# Varying a nanobody against a Pseudomonas VbhA domain protein

The target was an antitoxin VbhA domain-containing protein from Pseudomonas.

Target sequence: MECKKDTAAMLEWRSRYLAEGILHEEDYDQALRSAEALEHSGVISASEWIEMVRLANTALLKLR

Starting nanobody, numbered sequentially along the chain: QVQLVESGGGLVQPGGSLRLSCAASGFTLSFRIMNWVRQPPGKGLEWVSGINHNGSIKTYADSVEGRFTIIRDNDKKMVYLQMTSLKTEDTAVYYCARERVLFPPPGLENIDVEGQGTQVTVSS

The predicted pose of the binder on its target:
């Protein structure tokens, strides 16, 4: 099992967009755009970008 | 505000062709899977076709495979349905619909019908 270490960028992104465990539709696009920018600049990998999208999906689709 | 505006419907004879258009605004089209669904007279909604976020994967209901083509243009914020070899059974109100997230889990419950639709009538 590979040891995985969250980057400071990933932790900041989660704190900014996912702090309350829910994500409203107007903020979903912004969260994805922010994550895409991190991947384009090389701060996160493509697989990290996909994982962040999945986290955002969970937060948006959560009804609680 | 999310808006999906369908157009291009009309009256056509069997064997004819139509191209439906869907203008999207209020959300990032390139972050969504898009679908066409239809409502035949007196019936519930029926899924017709879907297209992934960048257009690389297109899916079709068996009843329209080979006759309909779904197309997206993310730069113009448009989705299209090119219909050929139309049959009377294709008569319906057609709706453009988005999936709420970029990589949804399998299933249809994430598809929202937002617009007024466009009427297609296939009659001899």
């Amino acid at each position: 099992m590979e040891c995985k270490k969250d980057t400071a960028a990933m932790l900041e992104w989660r704190s900014r967009y996912l702090a309350e465990g829910i994500l409203h539709e107007e903020d979903y696009d912004q969260a994805l755009r922010s994550a895409e920018a991190l991947e384009h600049s090389g701060v996160i990998s493509a697989s990290e970008w996909i994982e962040m999208v999945r986290l955002a999906n969970t937060a948006l689709l959560k009804l609680r | 505000q999310v808006q999906l505006v369908e157009s291009g419907g009309g009256l056509v004879q069997p064997g004819g062709s139509l191209r439906l258009s869907c203008a999207a605004s209020g959300f990032t089209l390139s972050f969504r899977i898009m679908n066409w669904v239809r409502q035949p007279p007196g019936k519930g909604l029926e899924w017709v076709s879907g297209i992934n976020h960048n257009g690389s994967i297109k899916t079709y209901a068996d009843s329209v495979e080979g006759r309909f083509t779904i197309i997206r243009d993310n730069d113009k914020k448009m989705v299209y349905l090119q219909m050929t070899s139309l049959k009377t059974e294709d008569t319906a109100v057609y709706y453009c619909a988005r999936e709420r997230v970029l990589f949804p889990p399998p299933g249809l419950e994430n598809i929202d019908v937002e617009g007024q639709g466009t009427q297609v009538t296939v009659s001899s």

All structures and outcomes here come from computational prediction, and none was confirmed by experiment.

## Trial 1: L102M

The binder's L102 lay against target residues L32, W49 and V53, with its backbone hydrogen-bonded to Y28. Methionine came out ahead in the prediction and became the baseline, the design on which further mutations were built. It kept the hydrogen bond and the packing against L32 and W49. No contact was added, but its flexible, unbranched side chain may fit this hydrophobic patch more comfortably.

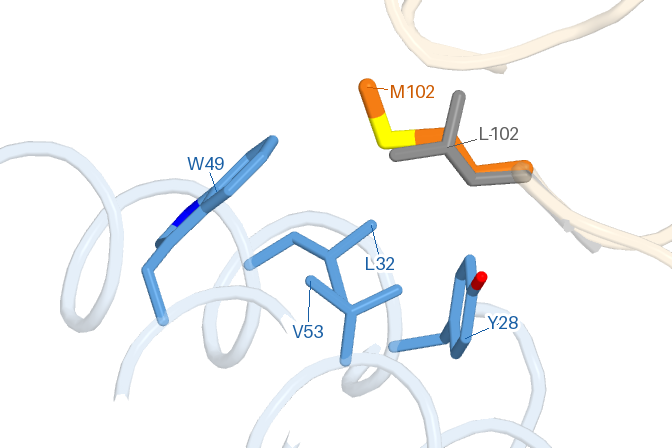
L102M beside target residues Y28, L32, W49 and V53, with the old side chain gray, the new one orange and the target's residues blue. Throughout, dashed lines are the polar contacts of just the one model drawn; the text follows the consensus of the predictions, so the two can differ.

## Trial 2: V101F + P105G

The binder's V101 rested on the target's Y28, N57 and L61, while P105 only grazed L61. The pair fell behind the baseline, with no reliable pose. Phenylalanine may have been too bulky, or glycine may have loosened the loop, but their effects could not be separated.

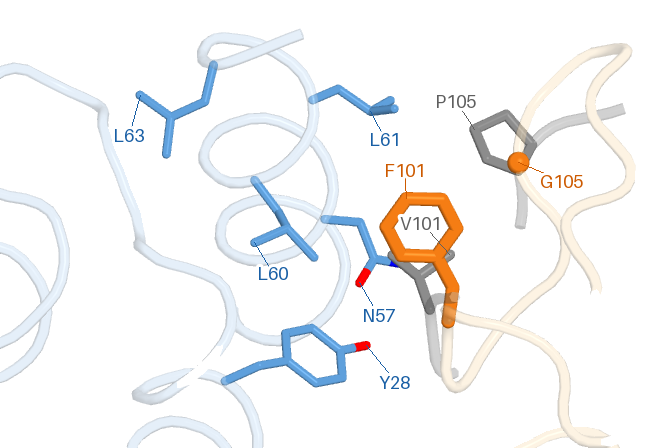
V101F + P105G with target residues Y28, N57, L60, L61 and L63.

## Trial 3: M102Y

Tyrosine replaced the methionine that contacted the target's Y28, L32 and W49. It came out far behind, and the binder could not be placed with confidence. A rigid ring with a polar tip probably suits this patch poorly.

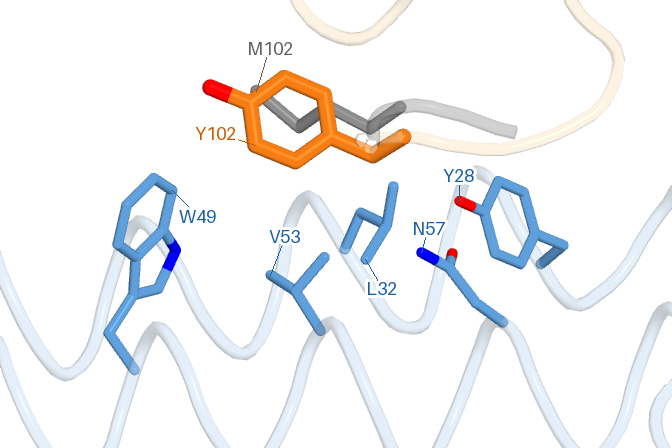
M102Y among target residues Y28, L32, W49, V53 and N57.

## Trial 4: S30R

The binder's S30 had no consistent contact with the target. Arginine moved the design ahead in the prediction and joined M102 in the baseline. It formed a salt bridge with the target's E36, suggesting that the benefit came from reaching an acidic group with a long, positively charged side chain.

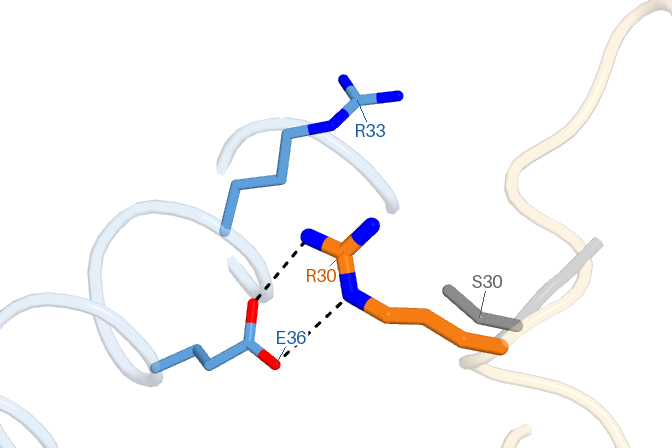
S30R near target residues R33 and E36.

## Trial 5: F31M

The binder's F31 lay along a target helix, against D29, L32, R33 and E36. With methionine there, the design dropped far behind and had no dependable pose. A broad, flat ring may cover the nonpolar parts of these side chains in a way that a thin chain cannot.

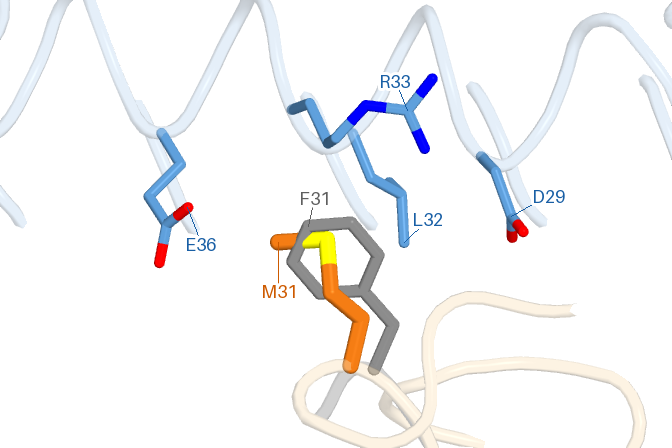
F31M alongside target residues D29, L32, R33 and E36.

## Trial 6: M102L

With R30 now present, leucine returned in place of the methionine touching the target's Y28, L32 and W49. The prediction put it behind. Leucine kept the Y28 bond and L32 contact but traded W49 for V53, and the binder's D112 came near the target's similarly negative E25. Either shift might have contributed, though leucine had also trailed methionine when it did touch W49.

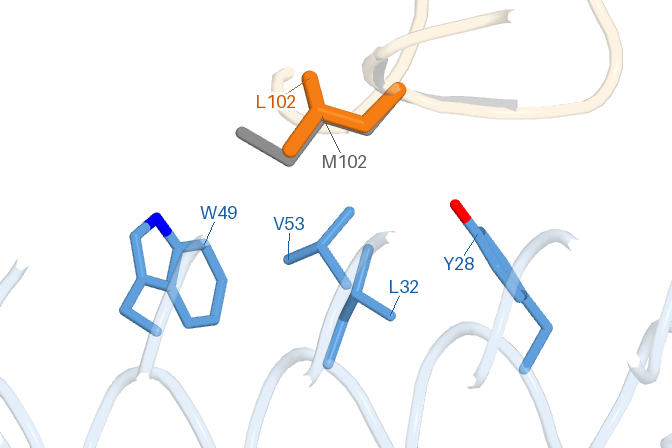
M102L with target residues Y28, L32, W49 and V53.

## Trial 7: M102V

Valine was next to replace M102 at the target's Y28, L32 and W49. This variant landed far behind, lacking a trustworthy pose. Short and branched close to the backbone, valine probably could not reach across the patch.

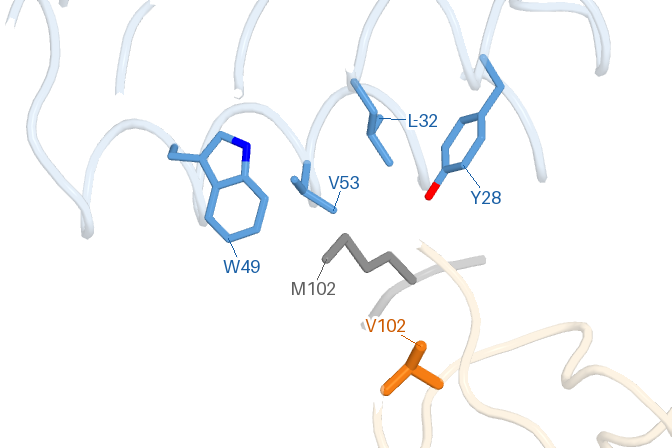
M102V laid onto the earlier design's pose, with target residues Y28, L32, W49 and V53.

## Trial 8: R30Y

Tyrosine replaced the arginine that paired with the target's E36. It came out far behind in the prediction. Y30 only brushed E36, and the binder's neighboring F31 lost its own contact with that residue. The cost likely combined a missing salt bridge with disturbed packing next door.

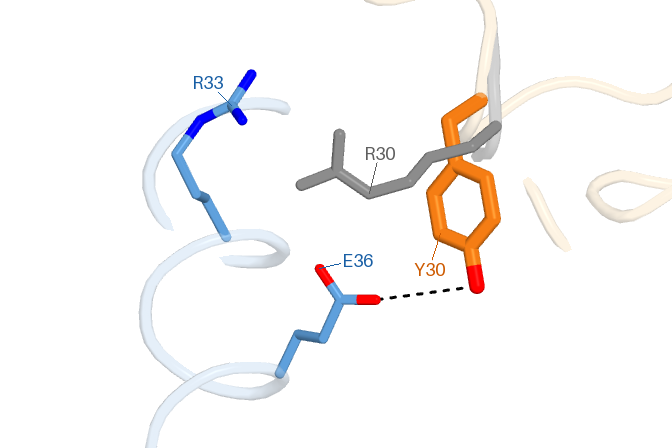
R30Y near target residues R33 and E36.

## Trial 9: R100T

The binder's R100 formed a salt bridge with the target's E25 and leaned on L60 and L61. Threonine left the design far behind. Without a reliable pose, it was unclear whether charge, packing or loop shape was responsible.

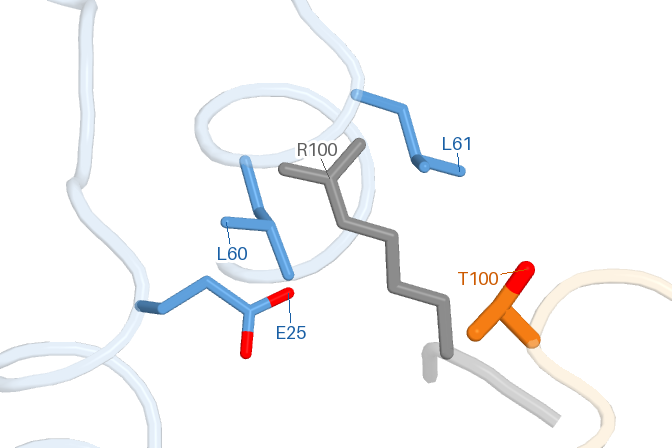
R100T laid onto the earlier design's pose, with target residues E25, L60 and L61.

## Trial 10: V101D

Aspartate replaced the valine nestled against the target's Y28, N57 and L61. The variant finished far behind, and its placement was uncertain. Burying a charge on this largely nonpolar surface would mean shedding water with little compensation, a plausible reason for the loss.

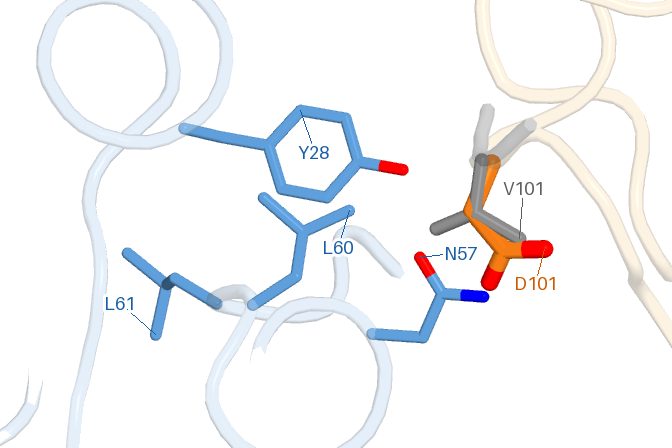
V101D among target residues Y28, N57, L60 and L61.

## Trial 11: I33T + R100P

The binder's I33 made no lasting target contact, whereas R100 engaged the target's E25, L60 and L61. Together these mutations came out far ahead in the prediction, and both entered the baseline.

T33 still had no regular partner on the target. P100 gave up the salt bridge and settled against the target's L61 and R64. Nearby, V101 gained contact with the target's L60 and F103 with its I50, although the binder's R98 now sat near the target's positive R64.

Proline restricts the backbone and may have held the loop in a shape that packed better. Threonine could also have helped indirectly, so neither mutation can take the credit alone. The result did show that a salt bridge from position 100 was dispensable in this combination.

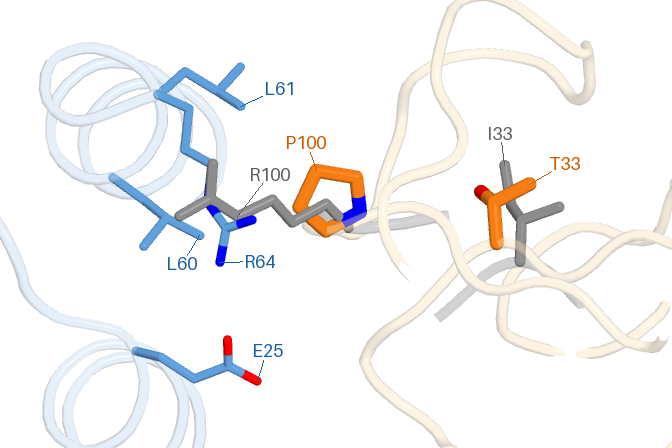
I33T + R100P with target residues E25, L60, L61 and R64.

## Trial 12: M102P

In the new baseline, M102 touched the target's L32, W49 and V53 and kept its backbone bond to Y28. Proline here fell far behind. Of those contacts it retained only V53, and the binder's V101 lost the target's L60. Proline's compact ring and lack of a backbone NH probably compromised both packing and hydrogen bonding. The binder's D112 no longer sat near the target's E25, but that did not compensate.

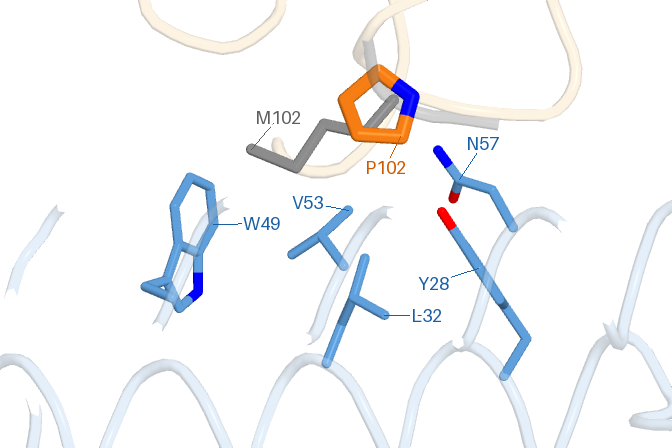
M102P among target residues Y28, L32, W49, V53 and N57.

## Trial 13: F103G

The binder's F103 covered the target's I50 and V53. Removing its side chain put the design far behind in the prediction. Glycine merely skimmed the target's N57. Lost hydrophobic packing, perhaps with a floppier loop, apparently outweighed both a new backbone hydrogen bond from M102 to N57 and the separation of the binder's D112 from the target's E25.

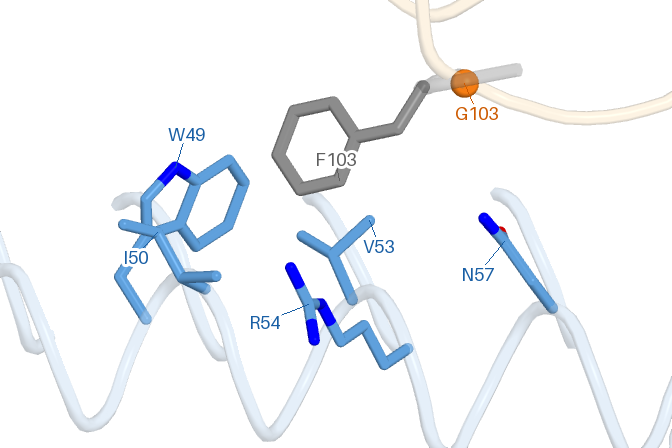
F103G with target residues W49, I50, V53, R54 and N57.

## Trial 14: M102L

Leucine was tried again, now alongside T33 and P100, where methionine contacted the target's Y28, L32, W49 and V53. Once more it came out behind. It preserved all those contacts, so they did not explain the gap. A subtle difference in fit could account for methionine's consistent advantage.

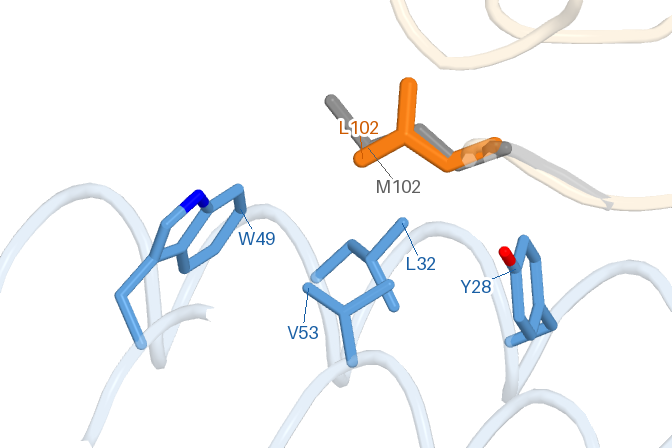
M102L beside target residues Y28, L32, W49 and V53.

## Trial 15: F27K + R98H

The binder's F27 lightly touched the target's E25 and D29, while R98 formed a salt bridge with E25 and lay near the target's R64. The double mutant ended far behind, without a well-defined pose. Histidine is shorter than arginine and mostly neutral, so it may have broken the bridge, but losing the ring at 27 could matter as much.

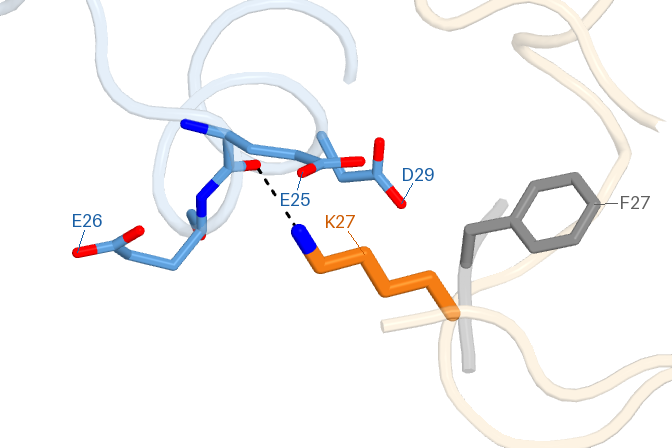
F27K with target residues E25, E26 and D29.

## Trial 16: F27Y

This mutation added just a hydroxyl to F27, which only grazed the target's E25 and D29. The prediction placed it far behind. Tyrosine made the same faint contacts, while the binder's F103 lost the target's I50 and its D112 parted from the target's E25. The local contacts did not explain so large a drop; F27 may instead support the binder's own loop structure.

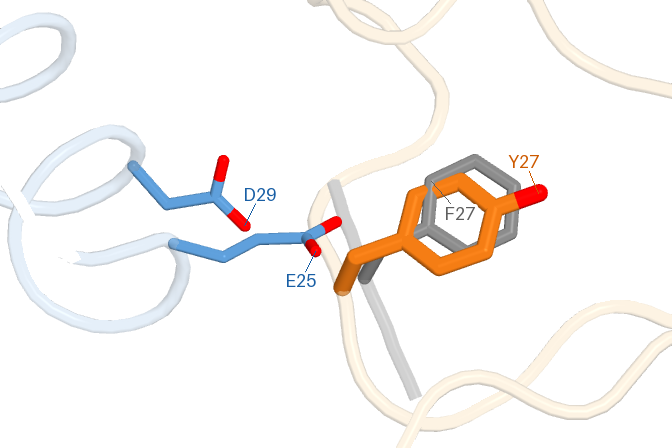
F27Y near target residues E25 and D29.

## The best design

The design from trial 11, carrying S30R + I33T + R100P + L102M, was the best overall. It came out far ahead of the start, with a confidently predicted interface.

Final sequence: QVQLVESGGGLVQPGGSLRLSCAASGFTLRFRTMNWVRQPPGKGLEWVSGINHNGSIKTYADSVEGRFTIIRDNDKKMVYLQMTSLKTEDTAVYYCAREPVMFPPPGLENIDVEGQGTQVTVSS

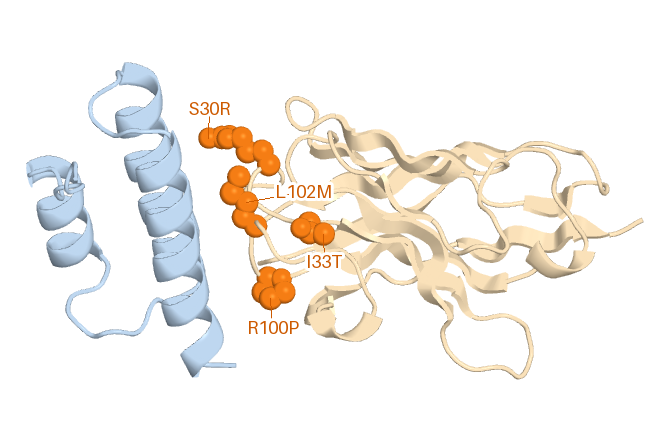
The whole final complex, with the target pale blue, the binder pale orange and side chains that differ from the start as orange spheres.

## What this target wants from a binder

The predictions favor a hydrophobic run at binder positions 101 to 103, laid against the target's helices. Compact V101 meets Y28, N57, L60 and L61. Flexible M102 spans L32, W49 and V53 while its backbone bonds to Y28, and aromatic F103 covers I50 and V53. Proline at 100 is favored together with threonine at 33.

Along the target's stretch from E25 to E36, they favor an aromatic ring at binder position 31 with polar partners around it. Among the binder's arginines, R30 pairs with E36, R32 with E25 and D29, and R98 with E25. The binder's T28 hydrogen-bonds to D29 and R33, and its D112 pairs with R64, though T28, R32 and D112 were never varied.

The predictions argue against aspartate at binder position 101, tyrosine at 30, threonine at 100, and removing the rings at 31 or 103. At 102, leucine is second best, and valine, proline and tyrosine are much poorer. They also favor keeping F27, however little of the target it touches.